# Nanobody variants against a Rieske (2Fe-2S) protein

The target was a Rieske (2Fe-2S) protein from Alicyclobacillaceae.

Target sequence: MSTPLLAPVMVPVCPVDELPPGRRLLIEADRLQIVITNVDGRLYAFRNVCPHQGAPLMCGPITGTMVASAPHQYEYGCDNEIVRCPLHGWEFHMATGKSVAQRDTVSIKTYPVETNAEHILIQLPRQPENFAVHSAR

Starting nanobody, numbered sequentially: EVQLVESGGGVVQPGGSLRLSCVASRILTDSDFMAWYRQTPGNQRDWLATITGNGQKSYADSVKGRFTVSRDNAKNTVYLQMNSLRPEDTALYYCRDETRKYWGQGTLVTVSS

The predicted pose of the binder on its target:
Amino acid sequence: MSTPLLAPVMVPVCPVDELPPGRRLLIEADRLQIVITNVDGRLYAFRNVCPHQGAPLMCGPITGTMVASAPHQYEYGCDNEIVRCPLHGWEFHMATGKSVAQRDTVSIKTYPVETNAEHILIQLPRQPENFAVHSAR
Amino acid sequence: EVQLVESGGGVVQPGGSLRLSCVASRILTDSDFMAWYRQTPGNQRDWLATITGNGQKSYADSVKGRFTVSRDNAKNTVYLQMNSLRPEDTALYYCRDETRKYWGQGTLVTVSS
């Protein structure tokens, strides 16, 4: 019985055709809620909880953000790489979970996503007992 | 050359239950993804549930909590337990080998009073 260092597991989410570009799904894995989204053919998965007051990220826009370029100058970048909290606009990189601003100690949890047998799979730290996929709402 | 044979369809009243079976002509292994779909006239087949070779399961919203997929590799069989059936569940139900992309021929489920 292997318990101290549980091996990651790949859990099927849905067929690829169920998550076309521009779509999001909500995954329930035991008590975890995870957003999975397809942005221009790129798959991202992250917890459905903004660390600021717990707002659900499922409803947050996916955009770019203003980044520093030269002293006292900012420009728009990171297009389609950022999820924004719908409550207070905190921004996170979907690939890494890291906050965009100088809030380096704030992050969201992300999960690796793969495809196999024309299914989308998500890597979880342990096998869930309950797993379900919901469309928005 | 995989053949899949569904059975267990029939006529049932709303609120009733049915169990569908899908028997594969080859040995099912831990690497095999098996799935259930359904189709109504004039529409594309809708995905319902997937079960992996090692028993992990996923479900579409429309059937979550009412349908359960399971497998018995010793019998080369995948099951779909359908509970709390509704008239909108009336459809032709298909088993699919997702790994090798083979379809079964389907079994008809009719839910009517």

All structures and binding effects here were predicted by a model, and experiments might show otherwise.

## 1. S31E/Q56I

Carrying S31E/Q56I, the binder formed a weaker predicted interaction than the starting design, which remained the reference. Q56 in CDR2 had rested against target V11 and P12, while S31 in CDR1 had no steady partner. The variant could not be placed reliably, so contacts offered no explanation.

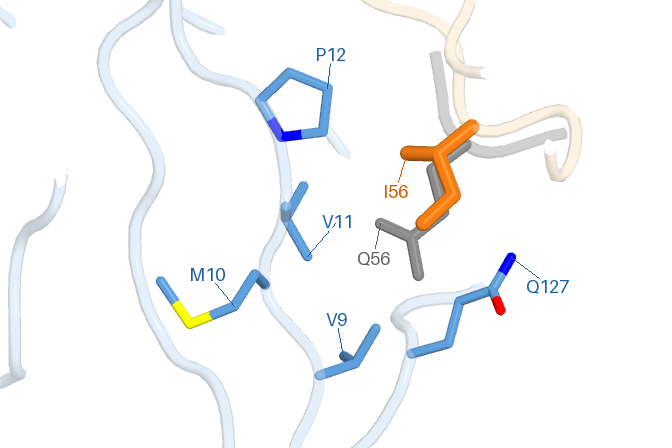
Q56I near target V11, P12 and Q127, with the old side chain gray, the new one orange and target residues blue. Each close-up shows one of several predicted models, with close polar atoms joined by dashes; the text counts only contacts that most of the models share.

## 2. T52S/S58K

Adding T52S/S58K to CDR2 was expected to make binding weaker. T52 had touched target P12, and S58 had hydrogen-bonded to the backbone of target V13. No dependable pose emerged; a long lysine may have fitted poorly so close to the target backbone.

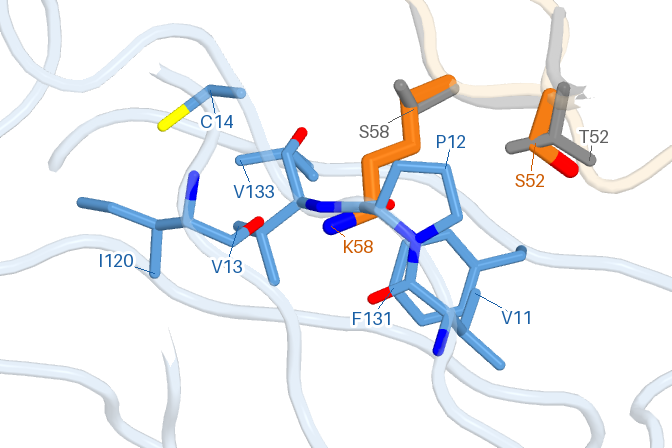
T52S/S58K laid onto the reference pose, near target P12, V13 and F131.

## 3. T52D/E98L

The computed verdict on T52D/E98L was reduced binding. The mutations replaced T52, beside target P12, and CDR3 residue E98, beside target H119. A charged aspartate against the proline ring was a plausible cost, but the variant's placement was uncertain.

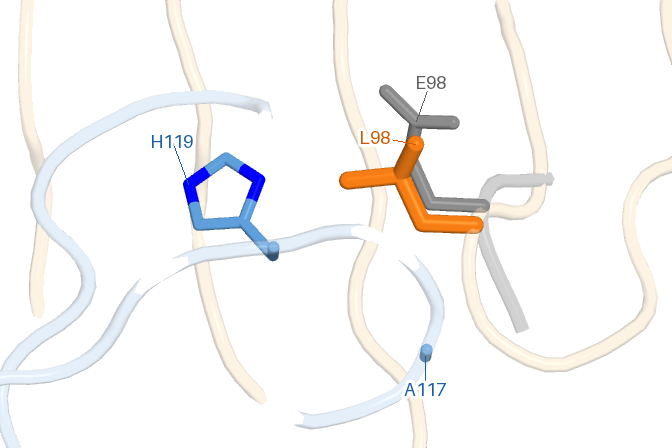
E98L near target A117 and H119.

## 4. S58N/K101Y

Basically, S58N/K101Y pushed predicted binding downward. K101 in CDR3 had formed a salt bridge with target E118, which tyrosine could not reproduce, and S58 had bonded to the backbone of target V13. With no trustworthy pose, neither mutation could be singled out.

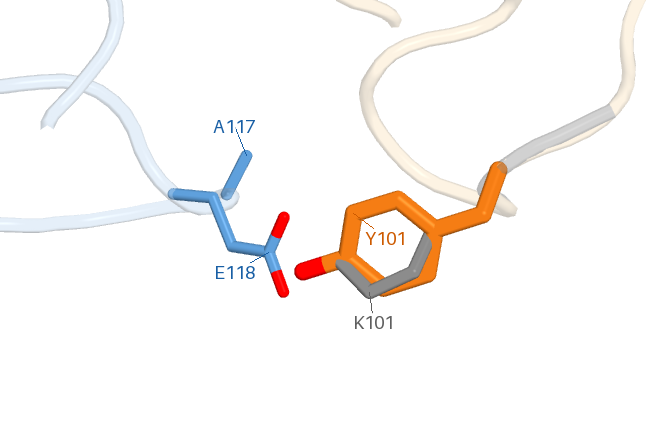
K101Y laid onto the reference pose, near target A117 and E118.

## 5. T52F/N54K

With T52F/N54K, the binder ranked above the reference in predicted binding. F52 kept the contact with target P12 and also reached target L121, a nonpolar pair well suited to an aromatic ring. Position 54, also in CDR2, had no steady partner before or after, so F52 seemed the likelier contributor, though it was not tested alone.

Binder F33 gained a contact with target N116, T50 met target P12, and S58 bonded to that proline's backbone, while framework W47 lost target E18. This variant became the reference.

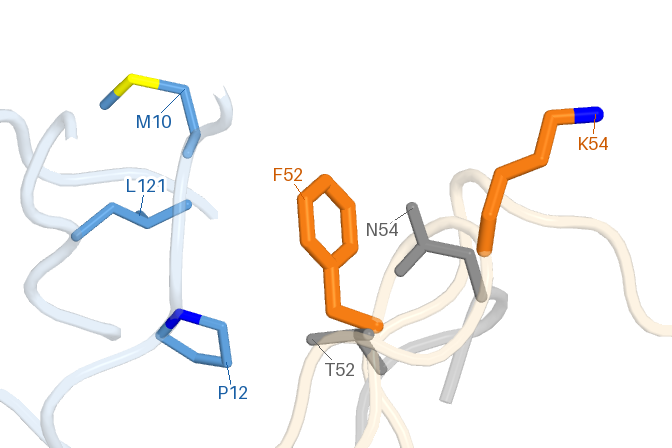
T52F/N54K near target M10, P12 and L121.

## 6. E98S/K101G

Carrying E98S/K101G, the binder formed a stronger modelled interaction than the reference. E98 had lain against target H119 and K101 against target E118, whereas their small replacements only grazed that region. Nearby, binder R96 gained a salt bridge with target E118, perhaps because CDR3 had shed bulk and a repelling negative charge. W47 also recovered target E18, and Q56 hydrogen-bonded to target Q127. Both mutations were carried forward.

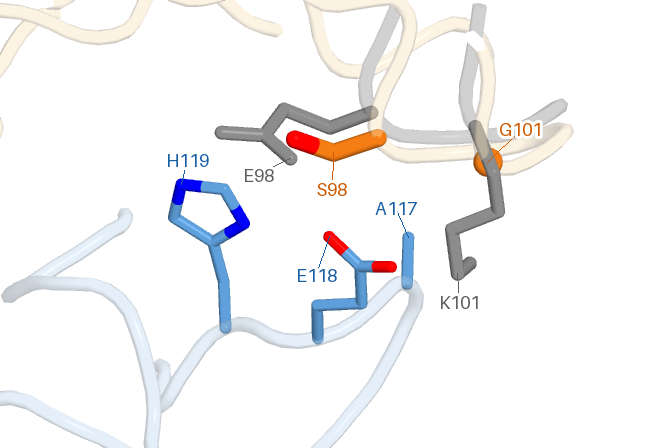
E98S/K101G near target A117, E118 and H119.

## 7. S31Y/G55K/Q56I/S58T

Adding S31Y/G55K/Q56I/S58T was predicted to weaken binding. I56 gave up the hydrogen bond to target Q127 and the contact with target P12, but reached target P128 and F131. T58 kept the bond to target V13, lost the one to target P12 and touched target V133. Y31 found no partner.

K55 and D61 gained salt bridges with target E129 and R23, respectively. F33, however, moved from target A117 and L121 toward P12. These mixed changes did not clearly explain the decline, but showed that extra salt bridges did not guarantee a better design.

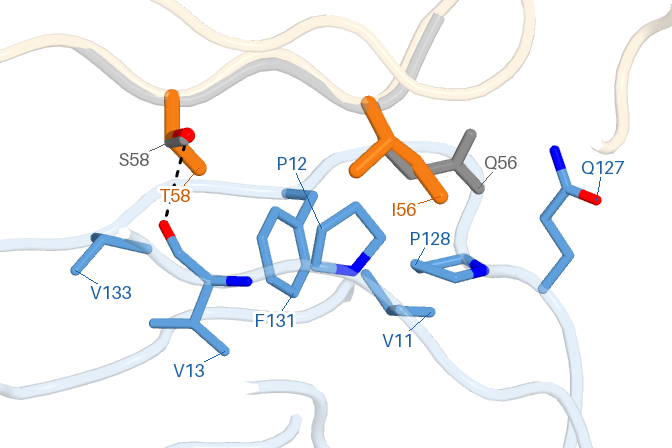
Q56I/S58T near target V13, Q127, P128 and F131, with the old binder laid onto the new pose.

## 8. F33H/R96K

The predicted verdict on F33H/R96K was sharply reduced binding. F33 in CDR1 had covered target N116, A117, H119 and L121, and R96 had paired with target E118. The variant found no convincing pose. Histidine may have been too polar for that patch, and lysine, despite its charge, lacked arginine's forked hydrogen-bonding group.

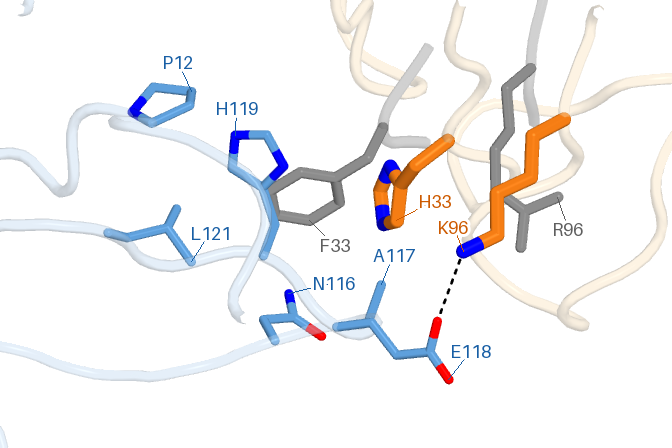
F33H/R96K near target A117, E118, H119 and L121.

## 9. F33I/Q56I/S58T/R100K

Overall, F33I/Q56I/S58T/R100K pushed computed binding upward. I56 lay against target V11, Q127, P128 and F131, while T58 held the backbone of target V13 and touched target F131 and V133. I33 exchanged phenylalanine's broad footprint for target P12 alone, and position 100 in CDR3 still had no steady contact. Binder Y37 gained a hydrogen bond to target E118, and F52 reached target V9.

Q56I/S58T had made the same contacts in variant 7, so the accompanying mutations apparently decided the different outcomes. All four entered the reference.

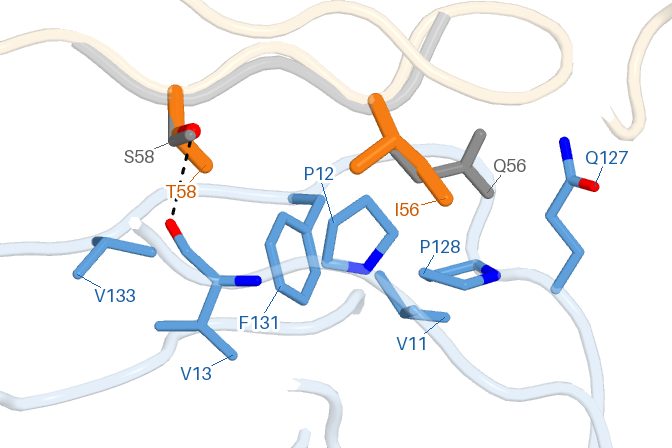
Q56I/S58T near target V11, V13, F131 and V133, with the old binder laid onto the new pose.

## 10. I33F/K54N/I56L/S98E

With I33F/K54N/I56L/S98E, the binder ranked far below the reference in predicted binding. S98 had hydrogen-bonded to target E118, which a glutamate could repel, and leucine may have fitted differently where I56 had met target V11 and F131. No reliable pose was available to check either idea. Three mutations restored starting residues, so earlier use did not assure a fit in a new combination.

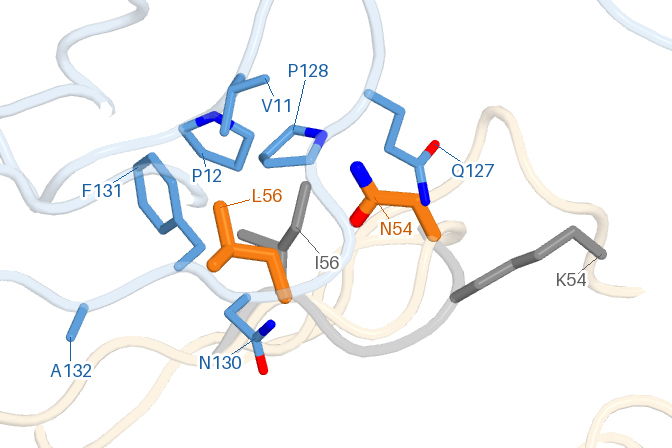
K54N/I56L laid onto the reference pose, near target V11, Q127, P128 and F131.

## 11. S31E/I33L

Carrying S31E/I33L, the binder formed a predicted interaction that roughly matched that of the reference. L33 touched target A117 and H119 instead of P12, and E31 had no steady partner. F52 traded target V9 for L121, and I56 traded target P128 for P12. K54 gained a backbone hydrogen bond to target Q127, while Y37 lost its bond to target E118. The exchanges seemed to cancel, and neither mutation was kept.

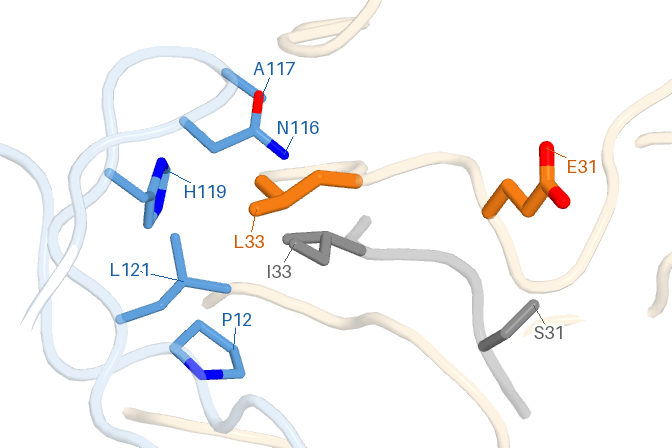
S31E/I33L with target P12, A117, H119 and L121.

## 12. T50V/S98Y

Adding T50V/S98Y was expected to make binding much weaker. T50 in CDR2 had hydrogen-bonded to target H119, and valine offered a similar shape without the hydroxyl. Tyrosine put a large ring where S98 had bonded to target E118. Either could have explained why the variant had no settled pose.

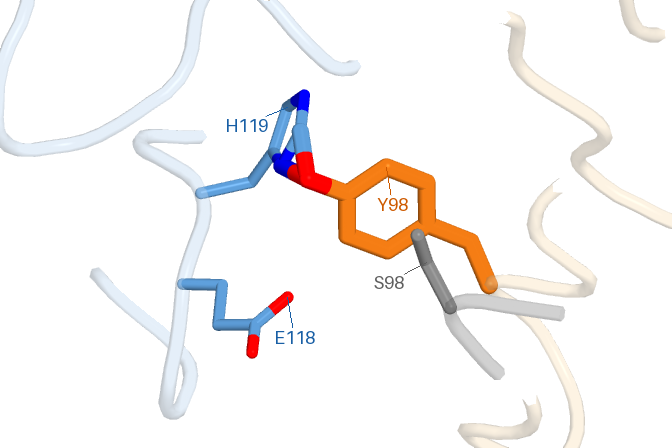
S98Y near target E118 and H119.

## 13. I33M/I56M

The modelled verdict on I33M/I56M was improved binding. M33 reached target A117, H119 and L121, where I33 had touched only target P12. M56 retained target V11 and Q127 and exchanged target P128 and F131 for M10 and P12. Flexible, unbranched methionines may have followed these surfaces more closely, though their effects were not separated.

F52 moved from target V9 to L121, K54 made a backbone hydrogen bond to target Q127, and T58 took over from T50 in touching target P12. Y37 lost its bond to target E118. This variant became the reference.

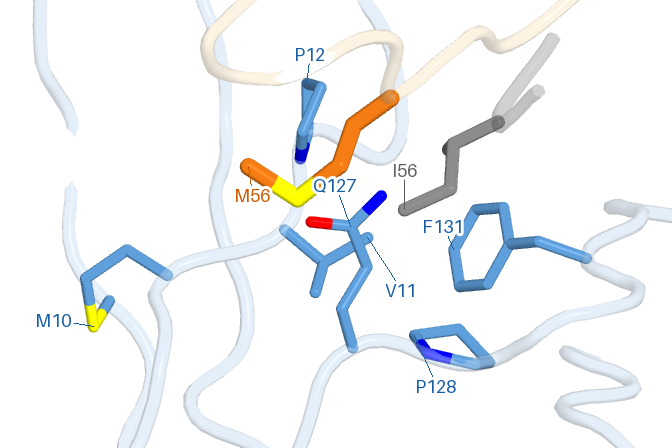
I56M near target M10, V11, P12 and Q127.

## 14. A35T/T50Y/K54L/M56L

In short, A35T/T50Y/K54L/M56L pushed predicted binding steeply downward. A35 in CDR1 had just brushed target H119 and T50 had bonded to it, so enlarging both may have crowded that histidine. The leucines replaced K54, at target Q127, and M56, along target M10 to P12. The variant's own contacts could not be established.

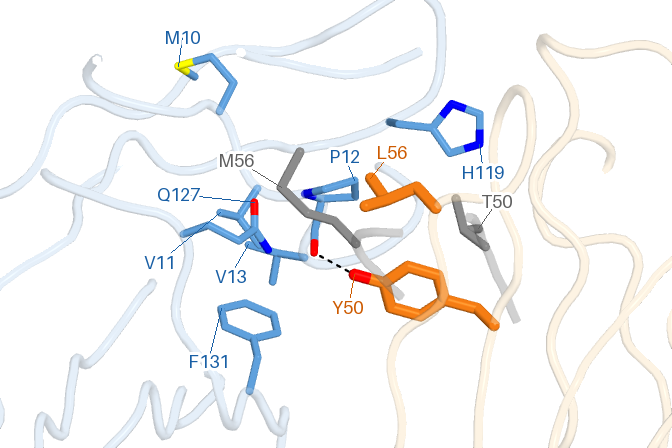
T50Y/M56L near target M10, P12, H119 and Q127.

## 15. K54R/K57N/T58I/S98Y

With K54R/K57N/T58I/S98Y, the binder was predicted to rank far below the reference. Isoleucine lacked the hydroxyl of T58, which had bonded to the backbone of target V13, and tyrosine again replaced S98 at target E118. K54 had made a backbone bond to target Q127 and K57 had only skimmed target F131, so those side chains seemed less likely causes. The pose was too uncertain to confirm this.

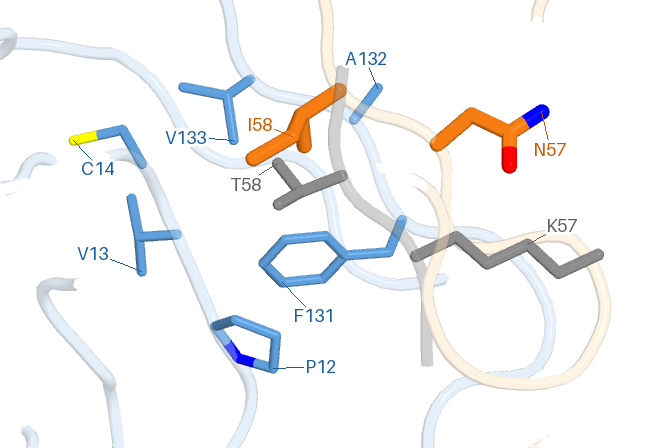
K57N/T58I near target P12, V13, F131 and V133.

## 16. T50I/S98G

Carrying T50I/S98G, the binder formed a much weaker computed interaction than the reference. T50 had hydrogen-bonded to target H119 and S98 to target E118. Both hydroxyls were removed, and no clear pose remained. As in variant 12, the result suggested that at least one of these small polar residues mattered.

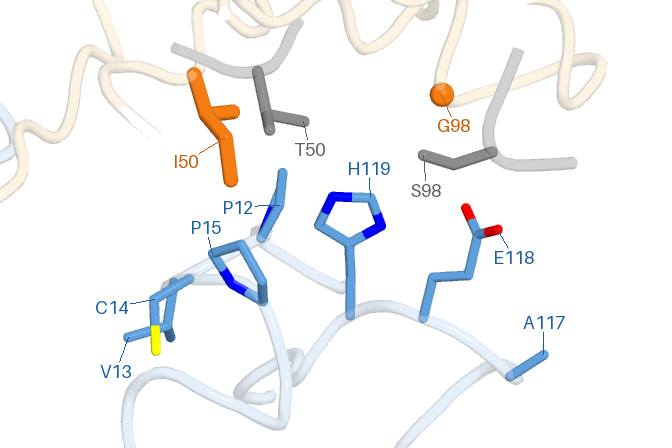
T50I/S98G near target P12, A117, E118 and H119.

## 17. M56V/R96N

Adding M56V/R96N was predicted to weaken binding greatly. Neutral asparagine could not keep the salt bridge from R96 to target E118, and valine was probably too short to span target M10, V11, P12 and Q127 as M56 had. The variant could not be positioned with confidence, and the reference stood.

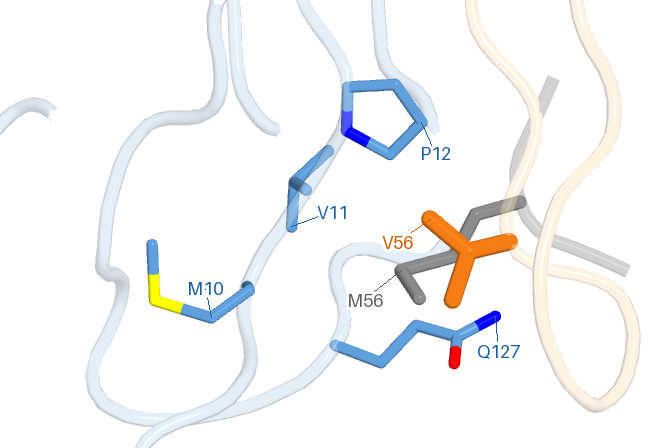
M56V near target M10, V11, P12 and Q127.

## The best design and what the target wanted

Variant 13 was the best overall, with a confidently modelled interface and far better predicted binding than the start. It carried F33M/T52F/N54K/Q56M/S58T/E98S/R100K/K101G.

Final sequence: EVQLVESGGGVVQPGGSLRLSCVASRILTDSDMMAWYRQTPGNQRDWLATIFGKGMKTYADSVKGRFTVSRDNAKNTVYLQMNSLRPEDTALYYCRDSTKGYWGQGTLVTVSS

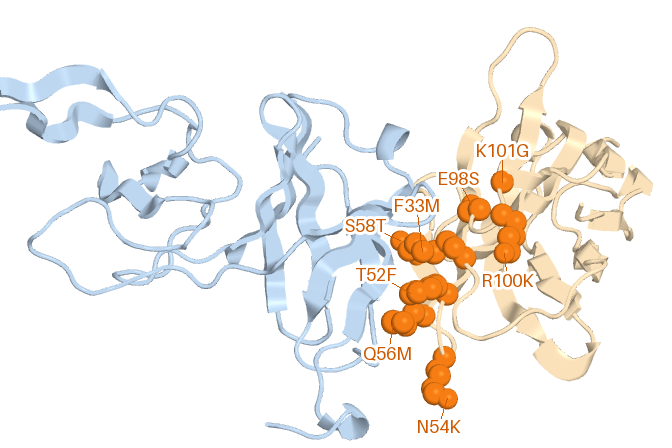
The final complex, with the target pale blue, the binder pale orange and side chains that differ from the start as orange spheres.

The predictions favored nonpolar side chains at binder positions 33, 52 and 56: methionine over target A117, H119 and L121, phenylalanine across target P12 and L121, and methionine along target M10 to P12. Around these, they favored small hydroxyl residues, with T50 bonding to target H119, T58 to the backbone of target V13, and S98 to target E118. R96 supplied a salt bridge to that same glutamate, which appeared once positions 98 and 101 were small. In the framework, W47 covered target C14, P15 and E18, while D61 and K64 bonded to target V133 through S135.

Mutations always came in groups, so individual preferences remained inferences. On that evidence, the predictions argued against removing the hydroxyl or adding much bulk at binder positions 50 and 58, replacing R96, placing a large or acidic residue at 98, or putting polar side chains at 33 and 52.